# Side-chain swaps in an antibody Fv against a Mycobacteriales tail assembly chaperone

The binder covers a mostly helical surface of a tail assembly chaperone from Mycobacteriales, where hydrophobic side chains lie among glutamines and charged residues.

Target sequence: MTEKFHYTVGKKKITLPRFGNLPFGVIRKIRKLDEVEQLFTLFELVLDNDPDTLAIIDTMEQEAVQELIVAWQKDSGVTVGESEESADS

Starting Fv: VH: EVQLVQSGAEVKKPGSSVKVSCKASGYISYYQVISWVRQAPGQGLEWMGEITLGLGRTYYAQKFQGRVTITADESTSTAYMELSSLRSEDTAVYYCARVSFLLLYFDYWGQGTLVTVSS VL: NFMLTQPHSVSESPGKTVTISCTRSSGNVGSGFIQWYQQRPGSAPTTVIYRAIYRFSGVPDRFSGSIDSSSNSASLTISGLKTEDEADYYCQSYDFSERQAVFGGGTKLTVL

The predicted pose of the binder on its target:
Amino acid sequence: MTEKFHYTVGKKKITLPRFGNLPFGVIRKIRKLDEVEQLFTLFELVLDNDPDTLAIIDTMEQEAVQELIVAWQKDSGVTVGESEESADS
Amino acid sequence: EVQLVQSGAEVKKPGSSVKVSCKASGYISYYQVISWVRQAPGQGLEWMGEITLGLGRTYYAQKFQGRVTITADESTSTAYMELSSLRSEDTAVYYCARVSFLLLYFDYWGQGTLVTVSS
Amino acid sequence: NFMLTQPHSVSESPGKTVTISCTRSSGNVGSGFIQWYQQRPGSAPTTVIYRAIYRFSGVPDRFSGSIDSSSNSASLTISGLKTEDEADYYCQSYDFSERQAVFGGGTKLTVL
């Protein structure tokens, strides 16, 4: 199963797919938007079936959103159980 | 579409400072990052630092810590890089670049600013 | 902190295929994403590949990127080489824990 990213907003927890696992279609849809539109569109696409999580993010101040994104990106480089078979020659 | 236009070439003496500007012709958002990269003659790309515009947060490469100051003026969509205590080794083309905040690559580059440090 | 190592130069004939490597010295090569930039003489760099495998808009499909976890490296592959591909190529990654961009040393591609 694909590992998820977990984050705490106040006393609530939210769950997102790993940043590094975002589908090509998501990347293609947002890449030409300005940065603010990219951010809103990204969350809407990722949380299409999770309006409760989207509602939590909607309550966050801009500084908190930026911190969430930085944490999400930092997490994307750690992939447990996705190492390729090592062929040490 | 964003264009980054940098200030013109400069000739400086050792020990002085230079401040290079980078003006975006389009909108620069709260979340946007502007990065500075230099290239000495015949050499590779060397990252100097960046600023996150909304928070004004700066990150500098260790090599330049203490000599570089990166600032921005959101009202004019302009970022600045100031390098102090110039030496001949600081002769380079200085580039600004926008970092795609969510896609994490340098998506638009300025045309470059040649700074020549000579006596 | 890590370094990205590239061969200093590579060369190949028109129509052939070349691969430029980018090896990360410590930590997982995938953890900071890998970008590839092209720089022609006298010009600013331009983006070729982002996030290791995605082509930037307008980049011909003969440019491709890949990751090899066993050698902890990324690669830029250019098939059907054209003389216009003669340029310097840089890989770049991020150290997110320190928010540092890291560039490889660059590879000069000569098309003979």

All structures and binding outcomes described here come from computation, and none from experiment. Binder residues are marked VH or VL and numbered sequentially along each chain; unmarked residues belong to the target. Each candidate is built on and compared with the running best, initially the starting Fv.

## VH Leu104 to Tyr

The predicted grip of this variant neither tightens nor loosens. The leucine, in CDR-H3, rests against Gln73, which the tyrosine only grazes. New contacts elsewhere, from the VH Tyr30 backbone to Gln66 and from VH Leu55 to Glu67, may offset that loss. Leucine stays.

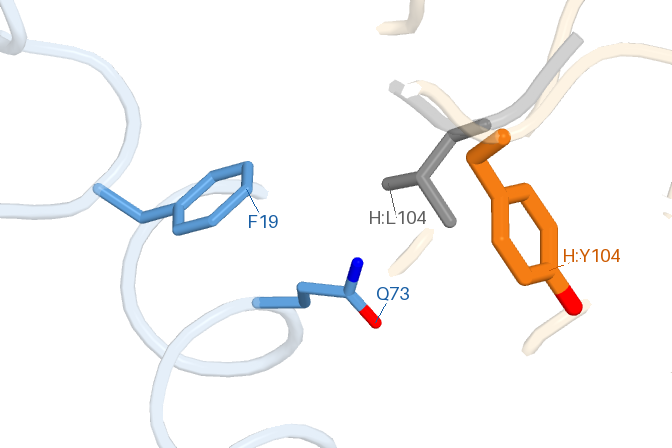
VH Leu104 to Tyr near Phe19 and Gln73, with the old side chain gray, the new one orange and target residues blue. Each close-up shows one of several predicted models, with close polar atoms joined by dashes; a bond that most other predictions lack is treated as absent in the text.

## VH Phe101 to Val

This change hurts predicted binding. The CDR-H3 phenylalanine lies against Gln66 and Ile69 while its backbone hydrogen-bonds to Glu35 and Gln73. The valine candidate cannot be placed reliably on the target, so its contacts are unknown, but a short, branched side chain may fill the space less well than a ring. The swap is dropped.

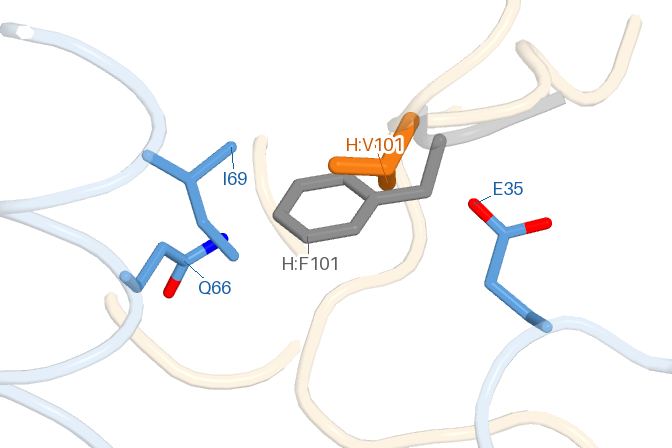
VH Phe101 to Val, with target Glu35, Gln66 and Ile69.

## VH Gln32 to Ser

Carrying serine here, the binder is expected to attach more firmly. The CDR-H1 glutamine merely leans on Glu35, whereas serine hydrogen-bonds to it, suggesting that a compact donor suits this carboxylate. VH Tyr27 also gains contact with Asp34, and VH Leu55 with Glu67. The candidate becomes the running best.

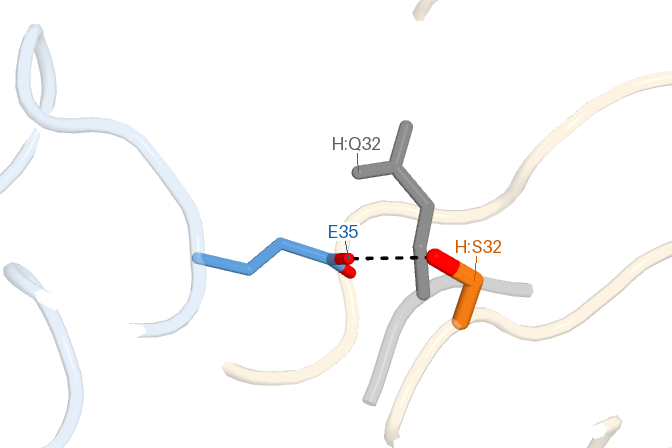
VH Gln32 to Ser, with target Glu35.

## VL Tyr54 to Phe

The modelled grip on the target tightens. In CDR-L2, tyrosine touches Phe24 and Arg31; phenylalanine keeps both and adds Ile27. Removing the hydroxyl plausibly lets the ring settle into this largely nonpolar patch. Elsewhere, VL Tyr50 gains a hydrogen bond to Arg31 and VH Tyr31 reaches Val36. The swap is carried forward.

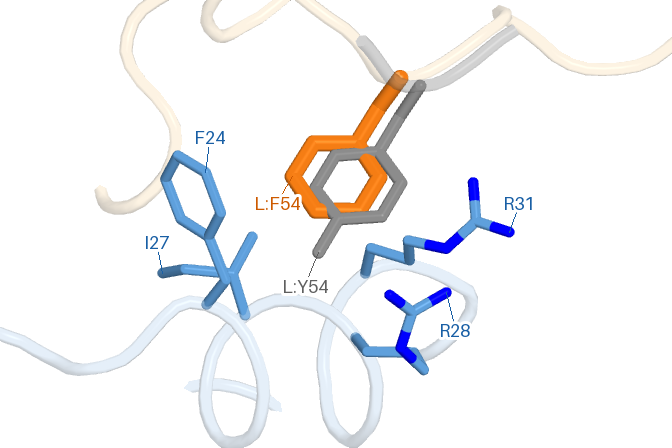
VL Tyr54 to Phe, with target Phe24, Ile27, Arg28 and Arg31.

## VL Tyr50 to Asn

This swap severely hurts computed binding. Although it is a framework residue, the tyrosine both lies against Arg31 and hydrogen-bonds to it. Asparagine is probably too short to do the same, though the candidate yields no trustworthy arrangement in which to check this. Tyrosine is retained.

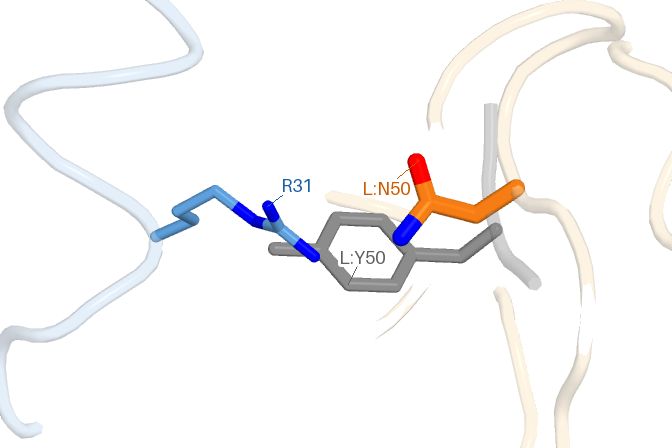
VL Tyr50 to Asn, with target Arg31.

## VH Tyr30 to Asp

With aspartate in this CDR-H1 position, the binder is predicted to attach less firmly. Tyrosine spreads across Gln62, Glu63 and Gln66. Aspartate hydrogen-bonds to Gln62 and, through its backbone, to Gln66, but leaves Glu63. VH Tyr31 also loses Val65, and VH Phe101 no longer rests on Glu35. The polar bonds apparently do not repay the lost coverage, and a negative charge near Glu63 may add to the cost. The running best stands.

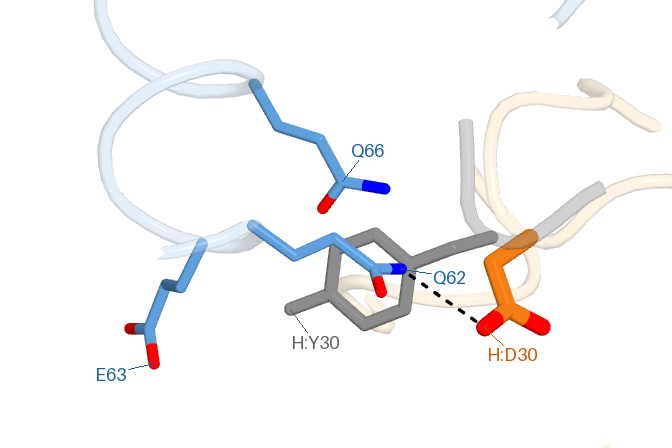
VH Tyr30 to Asp, with target Gln62, Glu63 and Gln66.

## VL Phe96 to Glu

The computed grip of this variant loosens. In the running best, the CDR-L3 phenylalanine sits against Ser76 and Gly77, while glutamate only skims Gln73, Lys74 and Gly77. It forms no salt bridge with the lysine, so it likely gives up packing for little return. A new hydrogen bond from VH Thr52 to Gln66 does not rescue the candidate, which is set aside.

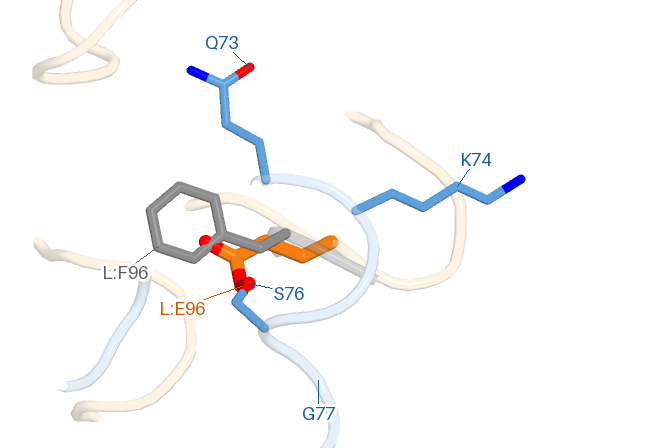
VL Phe96 to Glu, with target Gln73, Lys74, Ser76 and Gly77.

## VH Thr52 to Phe

This change helps predicted binding. Threonine, in CDR-H2, contacts Gln66 alone; phenylalanine keeps that contact and extends to Val70, a helical turn farther along. Covering the valine with a nonpolar ring is the likely source of the gain. The candidate becomes the running best.

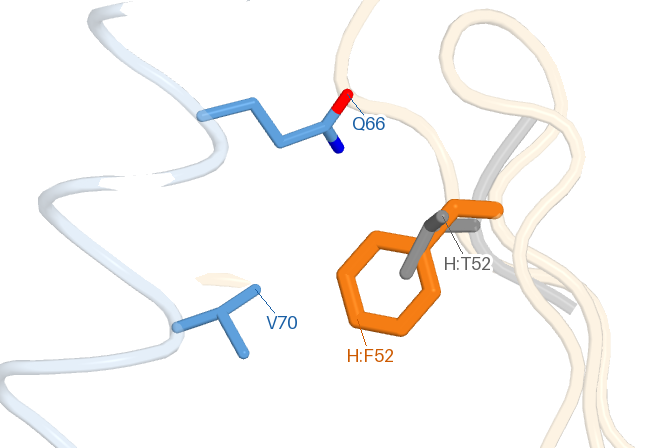
VH Thr52 to Phe, with target Gln66 and Val70.

## VH Leu103 to Asn

Carrying this swap, the binder is expected to hold less firmly. The CDR-H3 leucine nestles among Ile27, Ile30 and Arg31, whereas asparagine only brushes Ile27. VH Phe101 picks up Phe19, Gln38 and Leu42, but VH Leu102 loses Leu39, and CDR-H1 loses packing against Glu35 and Val36. An amide seems a poor partner for the isoleucines, despite being close to leucine in size. Leucine stays.

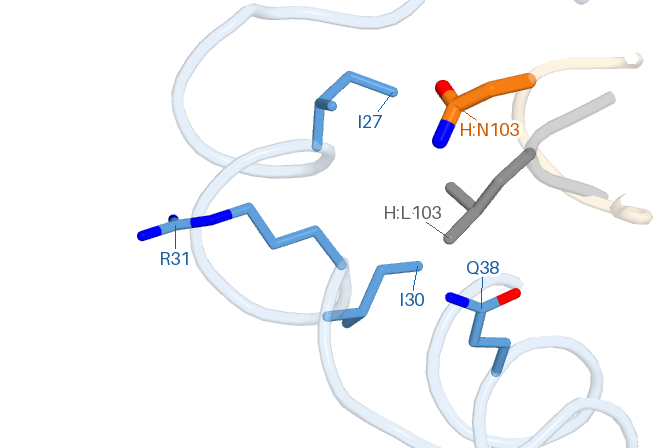
VH Leu103 to Asn, with target Ile27, Ile30, Arg31 and Gln38.

## VH Phe101 to Tyr and VL Phe54 to Tyr

The predicted grip of the double variant loosens. Each ring gains a hydroxyl. VH Tyr101 keeps Glu35, Ile69 and the backbone bond to Gln73 but loses Leu39. VL Tyr54 keeps Phe24 and Ile27 but loses Arg28 and Arg31, and the hydrogen bond from VL Tyr50 to Arg31 disappears. The VL swap reverses an earlier gain and probably contributes, but the effect of the VH swap cannot be separated from it. Neither is kept.

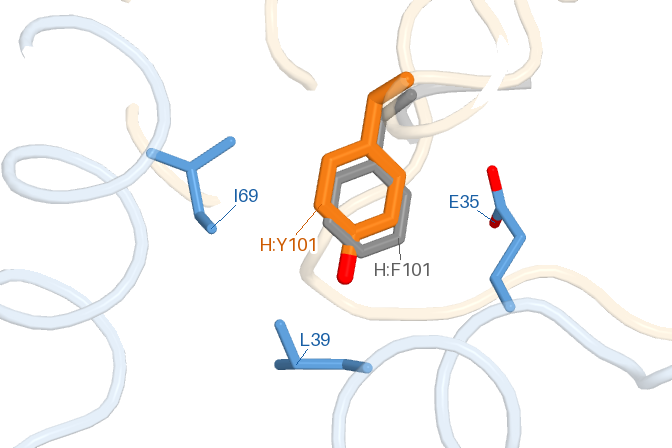
VH Phe101 to Tyr, with target Glu35, Leu39 and Ile69.

## VH Tyr31 to Ile and VH Leu55 to Tyr

Together these changes hurt modelled binding. VH Tyr31 bridges helices, touching Val36 and Leu39 on one side and Gln62, Val65 and Gln66 on the other. Isoleucine reaches only Glu35, Leu39 and Gln66, and lacks the tyrosine's backbone bond to Gln66. In CDR-H2, VH Leu55 spans Glu63, Gln66 and Glu67, while its replacement meets only Glu63. Both positions lose coverage, so either could be responsible, and the pair is dropped.

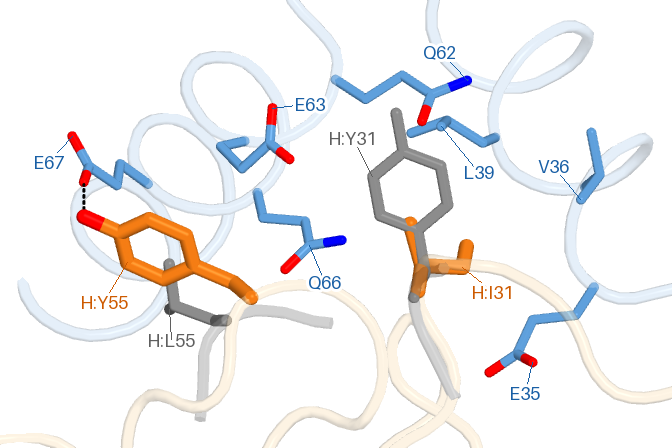
VH Tyr31 to Ile and VH Leu55 to Tyr, with target Glu35, Val36, Leu39, Gln62, Glu63, Gln66 and Glu67.

## VH Ser32 to His

With histidine here, the binder is predicted to attach far less firmly. Like serine, histidine hydrogen-bonds to Glu35, and it also presses against it. However, Glu35 loses its salt bridge with VH Arg98, its hydrogen bond from VH Ser29 and its contact with VH Tyr27. The ring appears to crowd out the carboxylate's other partners, a preference for small size that also fits serine's advantage over glutamine. Serine remains.

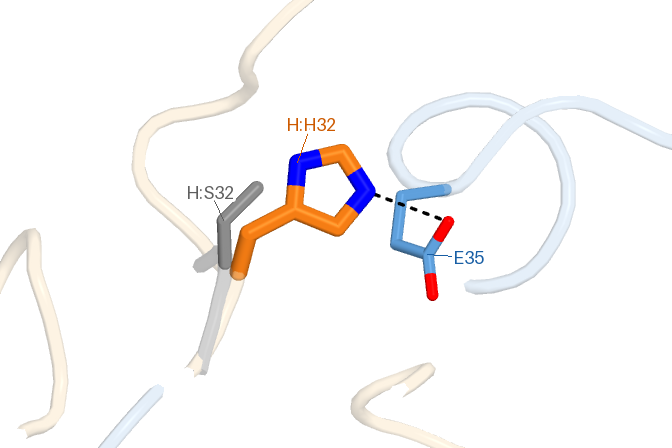
VH Ser32 to His, with target Glu35.

## VH Tyr31 to Arg

The computed grip loosens sharply. In place of tyrosine's broad contact, arginine makes only glancing approaches to Glu35, Val36, Gln62 and Gln66, and misses Leu39 and Val65. Nearby, VH Tyr27 loses Asp34 and Glu35, and VH Tyr30 loses Glu63. Despite the acidic neighbours, a flexible cation seems unable to replace a ring on this partly hydrophobic surface. Tyrosine is kept.

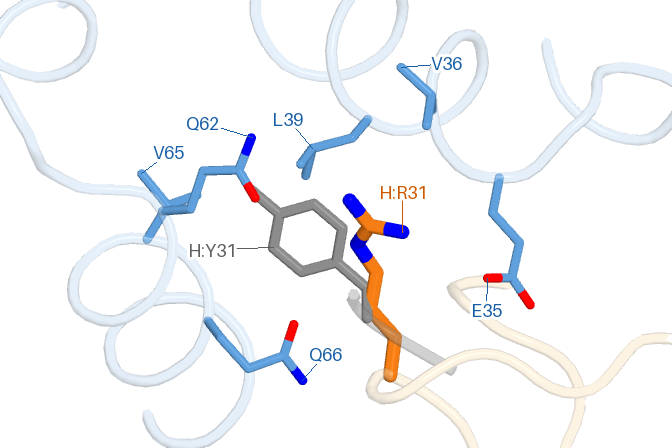
VH Tyr31 to Arg, with target Glu35, Val36, Leu39, Gln62, Val65 and Gln66.

## VH Phe101 to His and VL Phe96 to Leu

The paired change helps predicted binding. VH His101 retains the contact with Glu35 and the backbone bond to Gln73 but gives up Leu39 and Ile69. VL Leu96 touches Ser76, as phenylalanine does. CDR-H1 also loses some packing against Glu35 and Val36, so the contacts do not explain the gain, and neither swap can be credited alone. Both enter the running best.

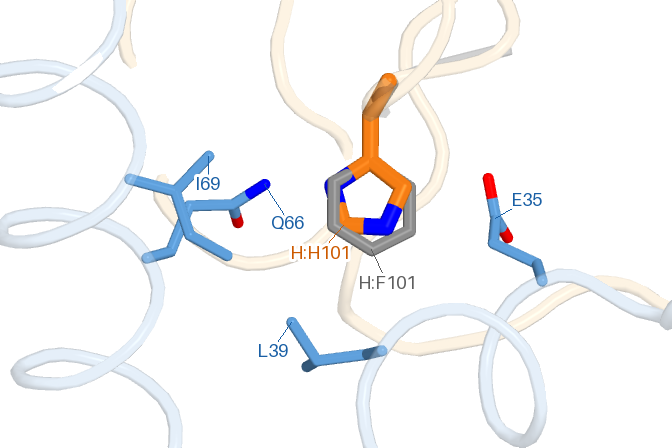
VH Phe101 to His, with target Glu35, Leu39, Gln66 and Ile69.

## VH Leu102 to Asn

Carrying asparagine at this CDR-H3 position, the binder is expected to attach much less firmly. Leucine sits among Gln38, Leu39, Leu42 and Ile69. Asparagine stays against Gln38 and Leu39 and hydrogen-bonds to Gln38 and the Glu35 backbone, yet loses Leu42 and Ile69. VH Tyr31 also parts from Gln62, and VL Arg51 from Ile27. Filling this hydrophobic site appears to matter more than bonding to its rim. Leucine stays.

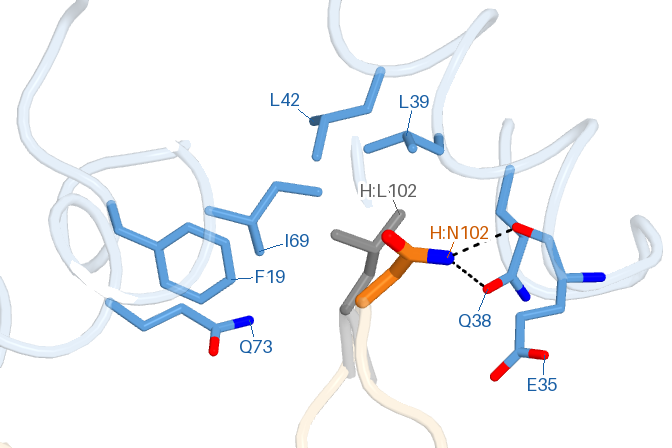
VH Leu102 to Asn, with target Phe19, Glu35, Gln38, Leu39, Leu42, Ile69 and Gln73.

## VL Phe54 to Leu and VL Arg55 to Lys

The modelled grip is essentially unchanged. VL Leu54 keeps Phe24 and Arg31 but loses Ile27. VL Lys55 preserves the hydrogen bond to Arg31, which comes from the binder's backbone and so need not depend on arginine. Both swaps conserve chemical character, which may explain the tolerance, although opposing effects could also cancel. Neither is carried forward.

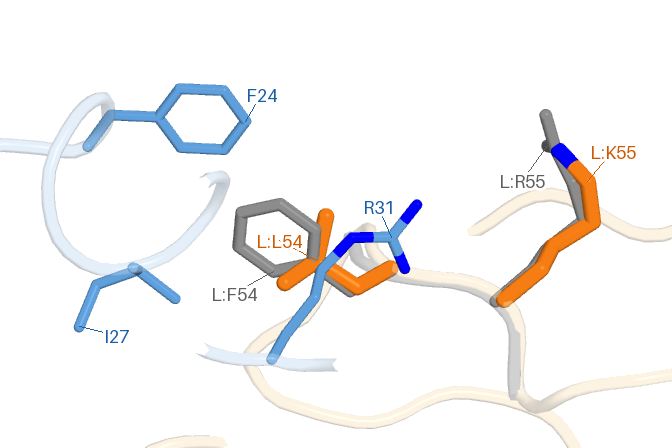
VL Phe54 to Leu and VL Arg55 to Lys, with target Phe24, Ile27 and Arg31.

## The resulting Fv and the target's preferences

The best design overall combines VH Gln32 to Ser, VH Thr52 to Phe, VH Phe101 to His, VL Tyr54 to Phe and VL Phe96 to Leu. Its predicted binding is far better than that of the starting Fv, and its interface is modelled with confidence.

Final Fv: VH: EVQLVQSGAEVKKPGSSVKVSCKASGYISYYSVISWVRQAPGQGLEWMGEIFLGLGRTYYAQKFQGRVTITADESTSTAYMELSSLRSEDTAVYYCARVSHLLLYFDYWGQGTLVTVSS VL: NFMLTQPHSVSESPGKTVTISCTRSSGNVGSGFIQWYQQRPGSAPTTVIYRAIFRFSGVPDRFSGSIDSSSNSASLTISGLKTEDEADYYCQSYDLSERQAVFGGGTKLTVL

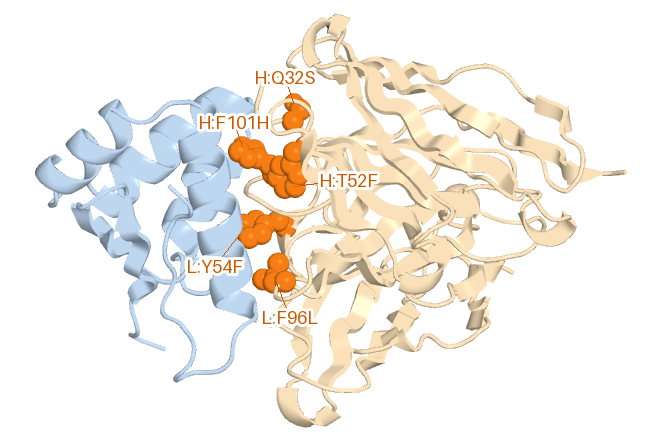
The whole final complex, with the target pale blue, the binder pale orange and side chains that differ from the start as orange spheres.

The predictions favor a nonpolar core, with VH Leu102 against Leu39, Leu42 and Ile69, and VH Leu103 against Ile27 and Ile30. They also favor aromatic rings at VH positions 30, 31 and 52, along the helical stretch from Gln62 to Val70. Around Phe24 and Arg31, the preferred arrangement is a nonpolar side chain at VL position 54 beside the hydrogen-bonding VL Tyr50. Glu35 is best served by a small donor at VH position 32 that leaves room for VH Ser29 and VH Arg98. VH His101 and VL Leu96 are supported only as a pair.

The predictions argue against bulk at VH position 32, valine at VH position 101, and the charged replacements tried for VH Tyr30, VH Tyr31 and VL Phe96. They likewise disfavor asparagine in place of VL Tyr50 or either core leucine. On this surface, an added hydrogen bond is expected to help when it leaves the surrounding packing and polar partners intact.